# Designing a nanobody against a Methylobacterium Ivy family c-type lysozyme inhibitor

Target, the Ivy family inhibitor: MRTLLAALFLAATAGEAVAADVYLFDLLHRPDYKRAYSAMLKSNPALPKWVAAYSRTLNGPSQAAKDISADGETYLLADVCKVHDCMDHKLQVIFSPDGRQAWGRLYENGNISWIGRPSPGLRKAAEQIEF

Starting nanobody, numbered sequentially along the chain: EVQLVESGGGLVQPGGSLRLSCVGSGRTFSTNIMGWYRQAPGQEPEFLARIHTSGKIYYADSVKGRFTISRDLAKSTVYLQMDYLKPEDTAVYYCNAMFPGGFTSAWGQGTQVTVSS

Predicted starting complex, target first:
């Protein structure tokens, strides 16, 4: 009888530590995510300087990353805004489940544009997320 | 509203050490993500170190092994211990608080660090 309670207790503790909040600046310390972000930037040569510099500066307000579901897969959405100009300058970055691909959704002075070409399902799911 | 006040900057010789402090008012540091940045004249701000609400710590590669971030939650204070200082470390040093649940952050006024013989 004692062994069942101990086994259940040990099994439950491992999963709770994974719930800690993760931010875009944290993800970019991981090599696969940093490479995916960099590749995303290269797909659009006309990006704003604050977006292009972010992987080096890690400077900007961010919200905790969250899951989004599309096409039976779970993607990770993280975001950042421009220091001192957050209202009009926001970036959402979506990472593939393995962290090896990234797409961006950029808000600049009322204009929304994509960085990269996500699948139609991912695009539809992401476009329901407010900036 | 949270206010952050940095202190501990000054003039130090190469190879020396400084300890910066950042005291916050308002919300507890256990609910904030605290970080240190620096900016030299004519350059972009540079991330140095961050401590999450969980206690997890990240460093920029440029300072790893020389700089140490820590916090004292009871005093609402975050520290940056800087060892083996080089002239290239000369900058204004800022602490930053980031609040979960929005694009809300606070910056201190900065403290000058000058490394020169």
């Amino acid at each position: 009888m004692r062994t069942l309670l101990a086994a259940l207790f040990l099994a439950a503790t491992a999963g709770e530590a994974v719930a800690a909040d993760v931010y875009l600046f944290d993800l970019l310390h991981r090599p696969d995510y940093k490479r995916a972000y960099s590749a995303m930037l290269k797909s659009n040569p006309a990006l704003p300087k604050w977006v292009a510099a972010y992987s080096r500066t890690l400077n900007g307000p961010s919200q905790a990353a969250k899951d989004i579901s599309a096409d039976g897969e779970t993607y990770l959405l993280a975001d950042v805004c421009k220091v001192h100009d957050c209202m009009d300058h926001k970036l959402q970055v979506i990472f593939s489940p393995d962290g090896r691909q990234a797409w961006g959704r950029l808000y600049e002075n009322g204009n929304i544009s994509w960085i990269g070409r996500p699948s139609p399902g991912l695009r539809k799911a992401a476009e329901q997320i407010e900036f | 509203e949270v206010q952050l006040v940095e202190s501990g900057g000054g003039l130090v010789q190469p190879g020396g050490s400084l300890r910066l402090s950042c005291v916050g008012s308002g919300r507890t540091f256990s609910t904030n993500i605290m970080g240190w940045y620096r900016q030299a004249p004519g350059q972009e701000p540079e991330f140095l170190a961050r401590i999450h609400t969980s206690g997890k710590i990240y460093y920029a590669d440029s300072v790893k092994g020389r700089f140490t971030i820590s916090r004292d939650l009871a005093k609402s204070t975050v520290y940056l211990q800087m060892d083996y200082l080089k002239p290239e470390d000369t900058a204004v040093y800022y602490c930053n608080a980031m609040f979960p649940g929005g694009f809300t952050s606070a910056w201190g006024q900065g403290t000058q660090v000058t490394v020169s013989s």

Every structure and outcome here is a computed prediction, and nothing has been measured in the lab.

## Design 1: R50Y and F103P

R50Y with F103P is expected to weaken the complex greatly. In the starting nanobody, our initial reference, CDR2 Arg50 lies against target Phe25 and hydrogen-bonds to the target's Leu58 backbone. CDR3 Phe103 nestles against the target's Pro61–Gln63 loop, Asp79–Cys81 strand and Cys86. The variant cannot be placed reliably, and neither replacement can be blamed alone.

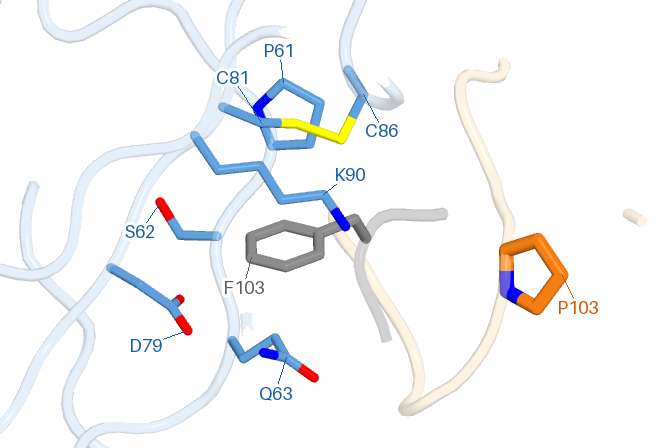
F103P on the reference pose near target Pro61, Gln63 and Cys81, with the old side chain gray, the new one orange and target residues blue. The close-ups each come from a single predicted structure, whose polar contacts are dashed; a bond that most other predictions lack is treated as absent in the text.

## Design 2: M98A and F103Y

Computed against the reference, M98A with F103Y is strongly negative for binding. Alanine removes most of the CDR3 methionine that touches target Phe25 and Pro61, while tyrosine adds a hydroxyl to a closely surrounded ring. Either could explain why no convincing complex emerges.

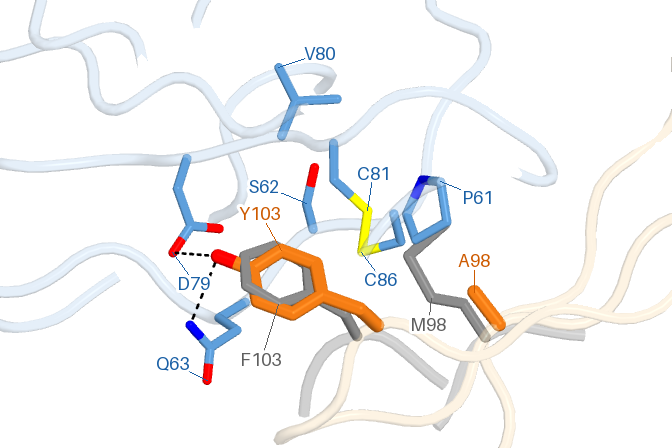
F103Y and M98A near target Pro61–Gln63, Asp79–Cys81 and Cys86.

## Design 3: R50L and M98S

The predicted verdict on R50L with M98S is much reduced binding, with no dependable pose. Leucine's side chain cannot reproduce arginine's hydrogen bond to target Leu58, and serine offers little of methionine's nonpolar surface to target Phe25 and Pro61. Both losses may contribute.

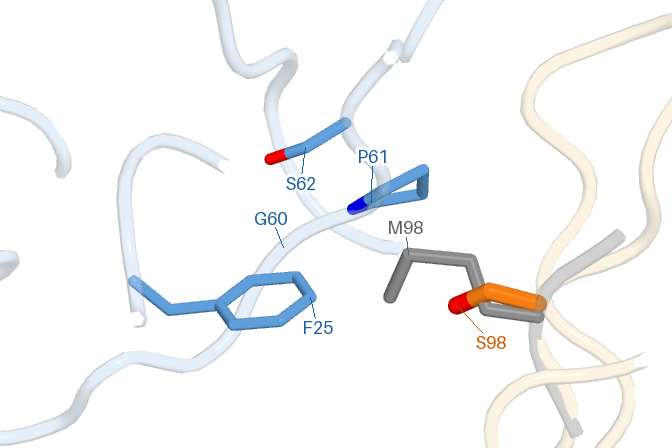
M98S on the reference pose, near target Phe25 and Gly60–Ser62.

## Design 4: H52T and Y58D

Modelled with the target, the H52T and Y58D variant seems a stronger binder and becomes the reference. In CDR2, His52 touched target Tyr23 and hydrogen-bonded to Asp26, whereas Thr52 keeps Tyr23 and bonds to target Asp21. Binder Tyr58 lay against target Asp26 and His29, whereas Asp58 meets target Phe25.

The whole nanobody shifts. Framework Tyr37 leaves target Leu58 and Asn59 for Gly60 and Pro61, and framework Phe47 loses its backbone bond to target Thr57. The smaller side chains may allow a better seating, though their contributions cannot be separated.

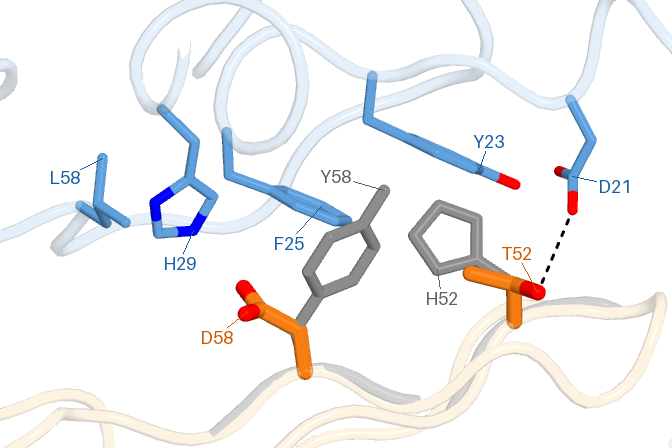
H52T and Y58D near target Asp21, Tyr23, Phe25 and His29, with the earlier binder overlaid on the variant's pose.

## Design 5: K56D

K56D is predicted to weaken the complex severely. CDR2 Lys56 forms a salt bridge with target Asp26 and hydrogen-bonds to the target's Asp21 backbone. Aspartate probably turns that attraction into repulsion, and no reliable pose remains.

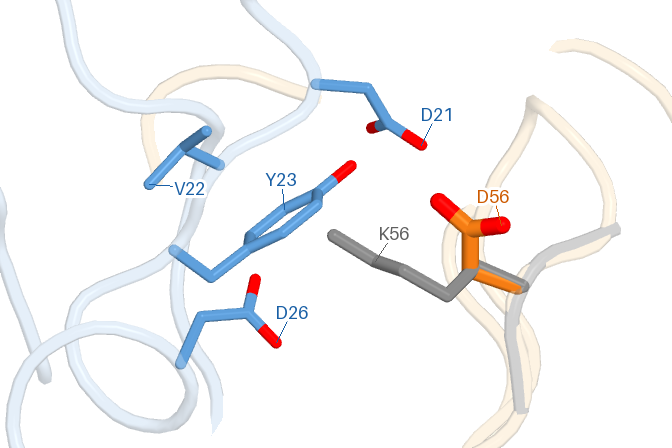
K56D on the reference pose, near target Asp21, Tyr23 and Asp26.

## Design 6: R50S

Against the reference, R50S computes as very unfavorable for binding. Binder Arg50 now bonds to the backbone of target Leu58 and Gly60 while resting on Phe25. Serine is presumably too short to span these, and the variant's placement becomes uncertain.

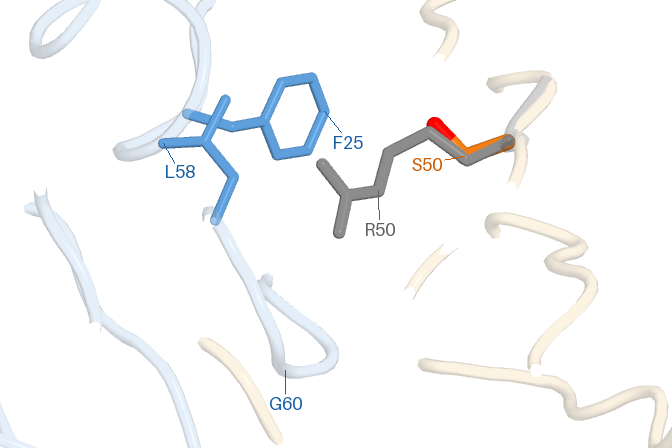
R50S on the reference pose, near target Phe25, Leu58 and Gly60.

## Design 7: R50F

For R50F, the prediction is sharply reduced binding, again without a trustworthy pose. Phenylalanine could in principle pack with target Phe25, but its ring cannot donate arginine's hydrogen bonds. Bulk alone appears insufficient here.

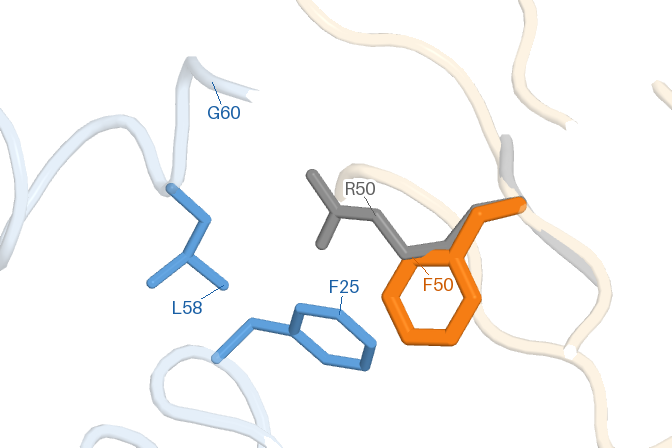
R50F on the reference pose, beside target Phe25, Leu58 and Gly60.

## Design 8: I33V

The I33V variant looks like a stronger binder in the modelled complex and is carried forward. CDR1 Ile33 touched target Tyr23 and Phe25, and valine keeps only Tyr23. Meanwhile binder Thr52 gains target Phe25, and binder Met98 gains target Ser62. Trimming one carbon may let the neighbors settle closer.

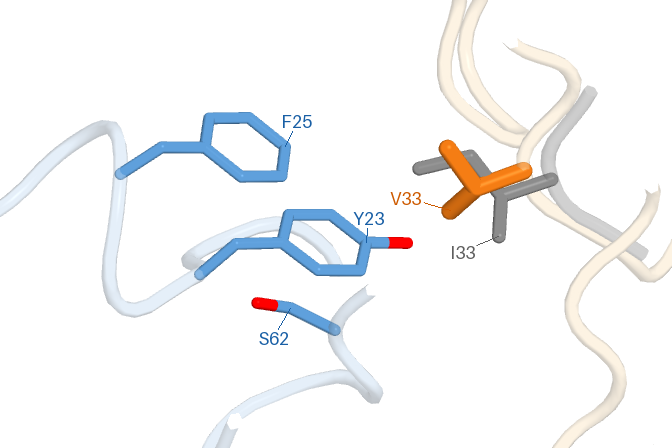
I33V with target Tyr23, Phe25 and Ser62.

## Design 9: R50G and D58Y

R50G with D58Y is expected to leave the complex far weaker. Glycine gives up arginine's contacts with target Phe25, Leu58 and Gly60. The restored Tyr58 touches target Phe25 and bonds to Asp26, replacing the bond that binder Asp58 now makes to target His29. Binder Phe47 also loses its packing against target Asn59, and binder Thr52 against target Phe25. Losing arginine could suffice, judging by the single replacements, but tyrosine's share is unknown.

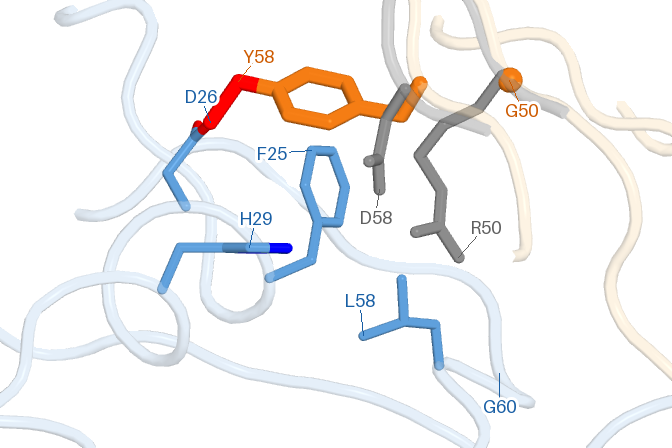
D58Y and R50G near target Phe25, Asp26, His29, Leu58 and Gly60.

## Design 10: F103W

The computed effect of F103W is positive for binding, making this the new reference. Like phenylalanine, Trp103 makes a backbone hydrogen bond to target Gln63 and lies against target Gln63, Asp79–Cys81, Lys90 and Phe131. It also reaches target Cys86, which suggests that the larger ring fills this pocket more completely.

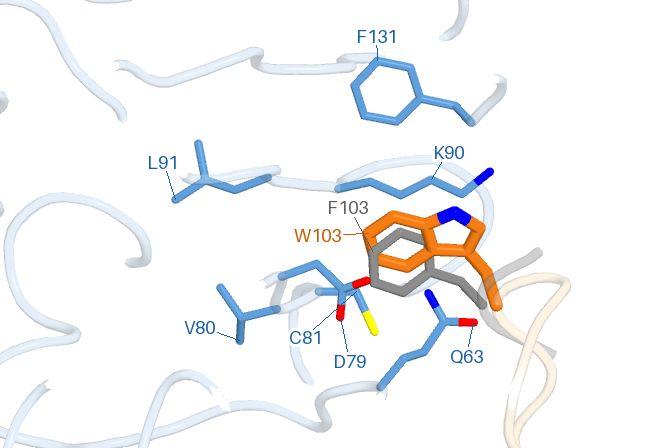
F103W among target Gln63, Asp79–Cys81, Lys90 and Phe131.

## Design 11: T53S and S105G

The verdict on T53S with S105G is reduced predicted binding. CDR2 Thr53 hydrogen-bonds to target Asp21, which serine only grazes, and glycine loses CDR3 Ser105's faint contact with target Cys86. Binder Gly101 also loses its bond to target Gln63, and binder Trp103 parts from target Cys86 and Phe131. Both replacements add flexibility, which may loosen the loops.

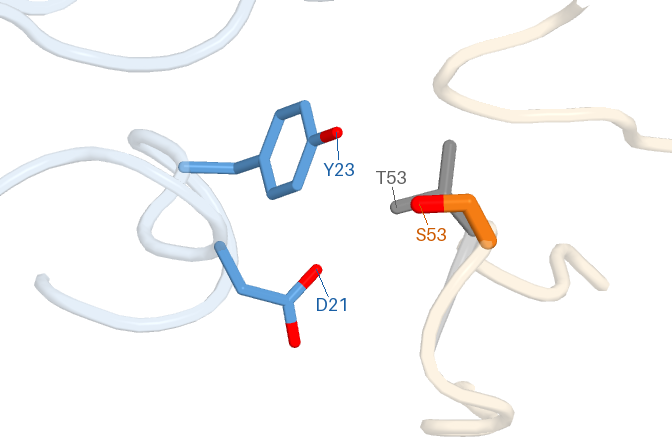
T53S beside target Asp21 and Tyr23.

## Design 12: M98L

In the modelled complex, the M98L variant seems a far weaker binder. Leucine touches the same target Pro61–Gln63 stretch as methionine. However, binder Gly102 and Trp103 lose their backbone bonds to target Gln63, and binder Ser54 no longer packs against target Asp21. The branched side chain may displace CDR3 where a slender, flexible one fits.

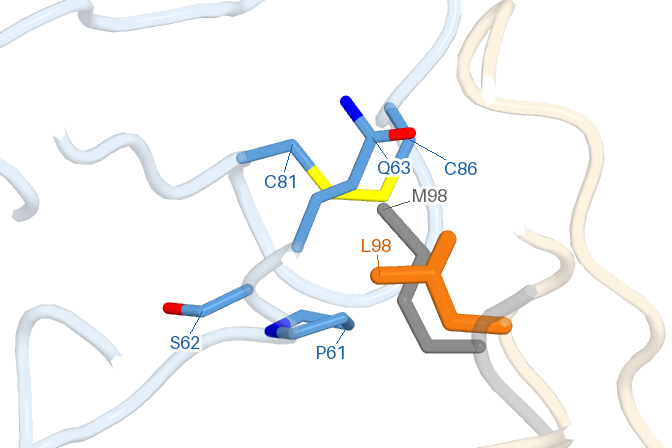
M98L near target Pro61–Gln63, Cys81 and Cys86.

## Design 13: D58K

D58K is expected to weaken the complex substantially. Aspartate's hydrogen bond to target His29 disappears, and lysine finds no stable partner. Binder Ser105 gains target Cys86, but binder Pro45, Thr52 and Thr53 lose contacts with target His84, Phe25 and Asp21, respectively. A short hydrogen-bond acceptor probably suits His29 better than a long cation.

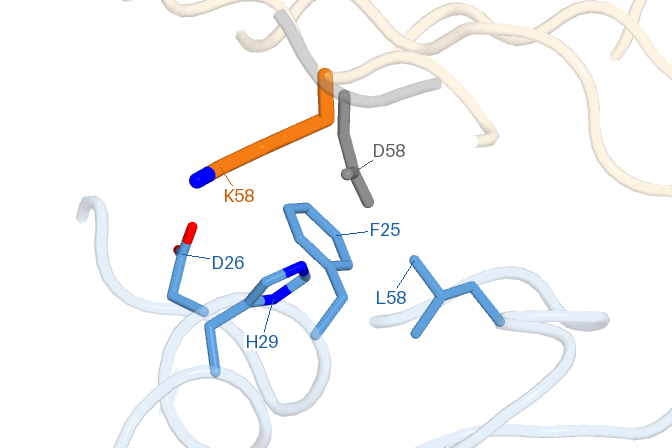
D58K near target Phe25, Asp26, His29 and Leu58.

## Design 14: T52P and S54T

Computed against the reference, T52P with S54T is about flat for binding and is not carried forward. Pro52 keeps target Tyr23 but loses Phe25 and the Asp21 hydrogen bond. Binder Ser54 touched and bonded to target Asp21, whereas Thr54 bonds to its backbone and touches target Ala20.

Binder Thr53 and Lys56 also lose their bonds to target Asp21, binder Pro45 leaves target His84, and binder Ser105 gains target Cys86. The contacts do not readily explain why so much rearrangement costs so little.

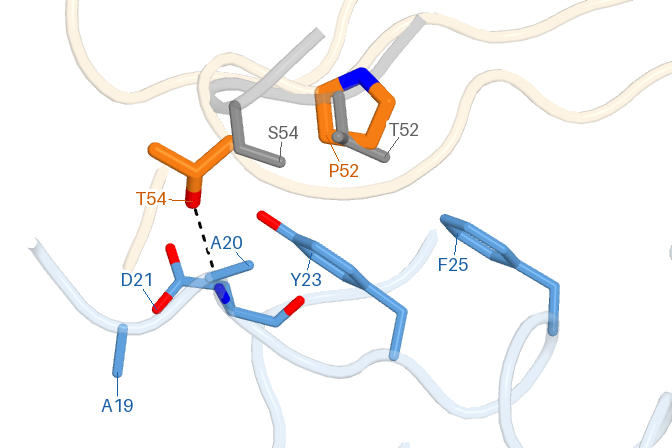
S54T and T52P near target Ala20, Asp21, Tyr23 and Phe25.

## Design 15: T52H and W103F

The prediction for T52H with W103F, both returns to starting residues, is greatly reduced binding. His52 keeps target Phe25 and bonds to Asp26, but gives up Asp21 and Tyr23. Phe103 gains target Ser62 and loses Cys86 and Phe131.

Binder Met98 regains target Phe25, but binder Tyr37 and Ser54 lose contacts with target Gly60 and Asp21, respectively. Binder Asp58 also comes close to target Asp26, so charge repulsion may compound the loss of tryptophan.

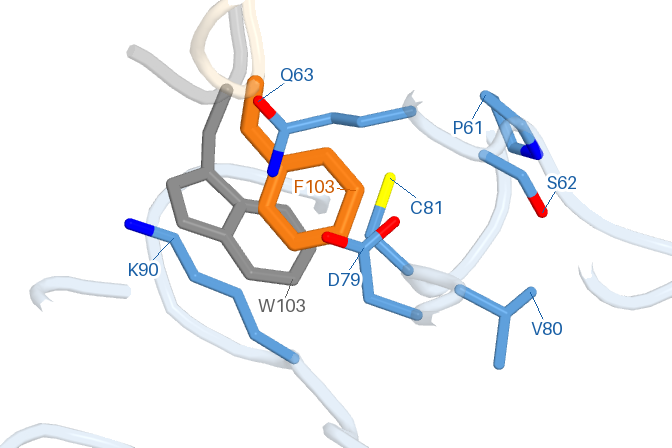
W103F among target Ser62, Gln63, Asp79–Cys81 and Lys90.

## Design 16: R50D

R50D is predicted to weaken the complex drastically, leaving no credible pose. Where arginine donates hydrogen bonds to the backbone of target Leu58 and Gly60, aspartate would offer a short, negative side chain, probably a poor match for carbonyl oxygens.

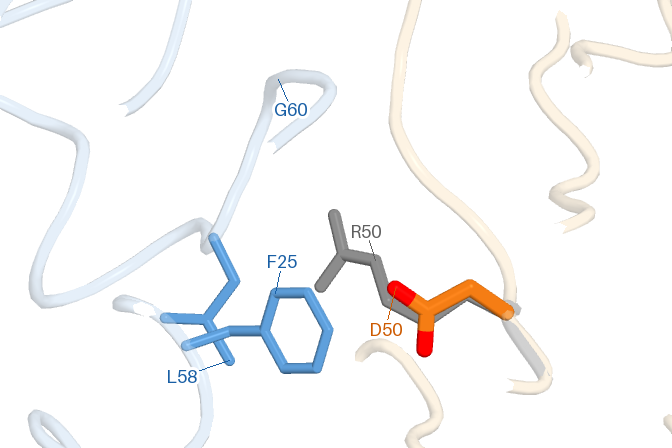
R50D on the reference pose, near target Phe25, Leu58 and Gly60.

## Design 17: K56R

Relative to the reference, K56R computes as negative for binding. Arginine keeps lysine's bond to the target Asp21 backbone and its salt bridge with Asp26, and even adds a salt bridge with Asp21. Yet binder Trp103 loses its bond and packing with target Gln63, along with its Cys86 contact. Accommodating the larger group in CDR2 may come at CDR3's expense.

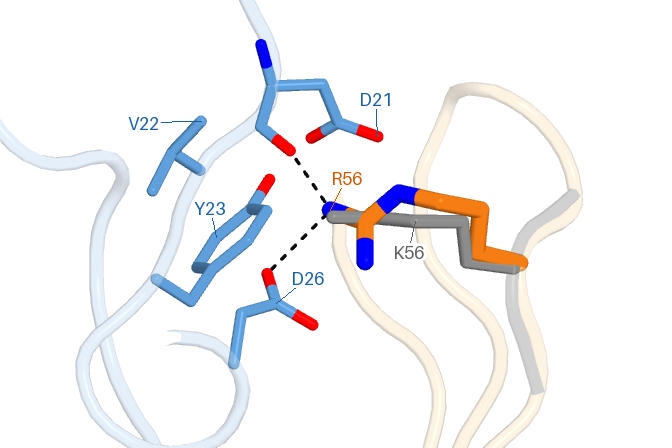
K56R near target Asp21, Val22, Tyr23 and Asp26.

## Design 18: R50S

Modelled on the current reference, the R50S variant again seems a far weaker binder and cannot be positioned with confidence. Binder Val33 and Trp103 apparently cannot make up for arginine's hold on target Phe25, Leu58 and Gly60.

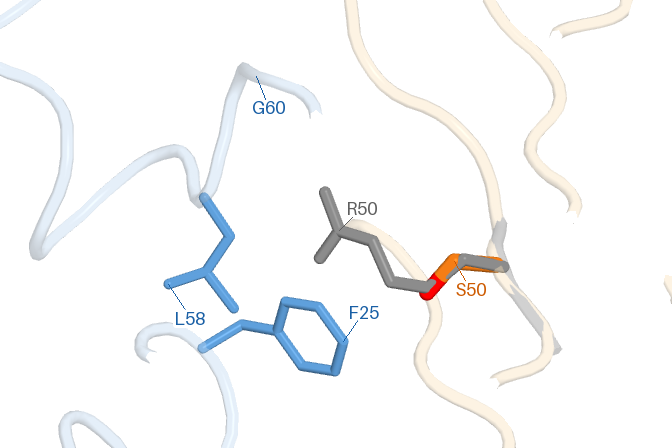
R50S on the reference pose, beside target Phe25, Leu58 and Gly60.

## What this target wants from a binder

The best overall is design 10, carrying I33V, H52T, Y58D and F103W. It is predicted to bind far better than the starting nanobody, through a confidently modelled interface.

Final nanobody: EVQLVESGGGLVQPGGSLRLSCVGSGRTFSTNVMGWYRQAPGQEPEFLARITTSGKIDYADSVKGRFTISRDLAKSTVYLQMDYLKPEDTAVYYCNAMFPGGWTSAWGQGTQVTVSS

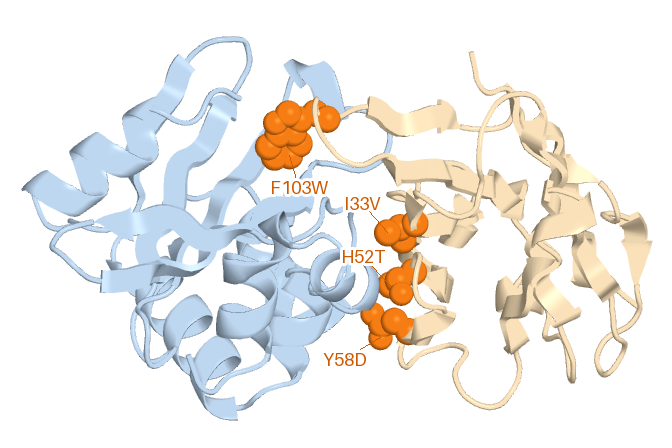
The final complex, with the target pale blue, the binder pale orange and the side chains that differ from the start as orange spheres.

The predictions favor keeping binder Arg50, whose length and hydrogen-bond donors appear to match target Phe25 and the Leu58–Gly60 backbone. In CDR3 they favor tryptophan at 103, against the target's Asp79–Cys81 strand, and flexible methionine at 98, with the binder's Gly101–Trp103 backbone bonded to target Gln63. Framework Tyr37, Pro45, Phe47, Tyr94 and Trp107 extend the interface, though their preferences are untested.

Facing the target's Asp21–His29 stretch, the predictions favor compact valine at binder position 33, lysine at 56 opposite target Asp26, and threonine at 52 paired with aspartate at 58. Binder Thr53 and Ser54 supply hydrogen bonds to target Asp21, although T52P with S54T is tolerated.

They argue against replacing binder Arg50, reversing the charge at 56 or 58, putting leucine at 98, or combining T53S with S105G. Even a conservative replacement that adds a salt bridge, such as K56R, is disfavored, apparently because it disturbs CDR3's seating against target Gln63.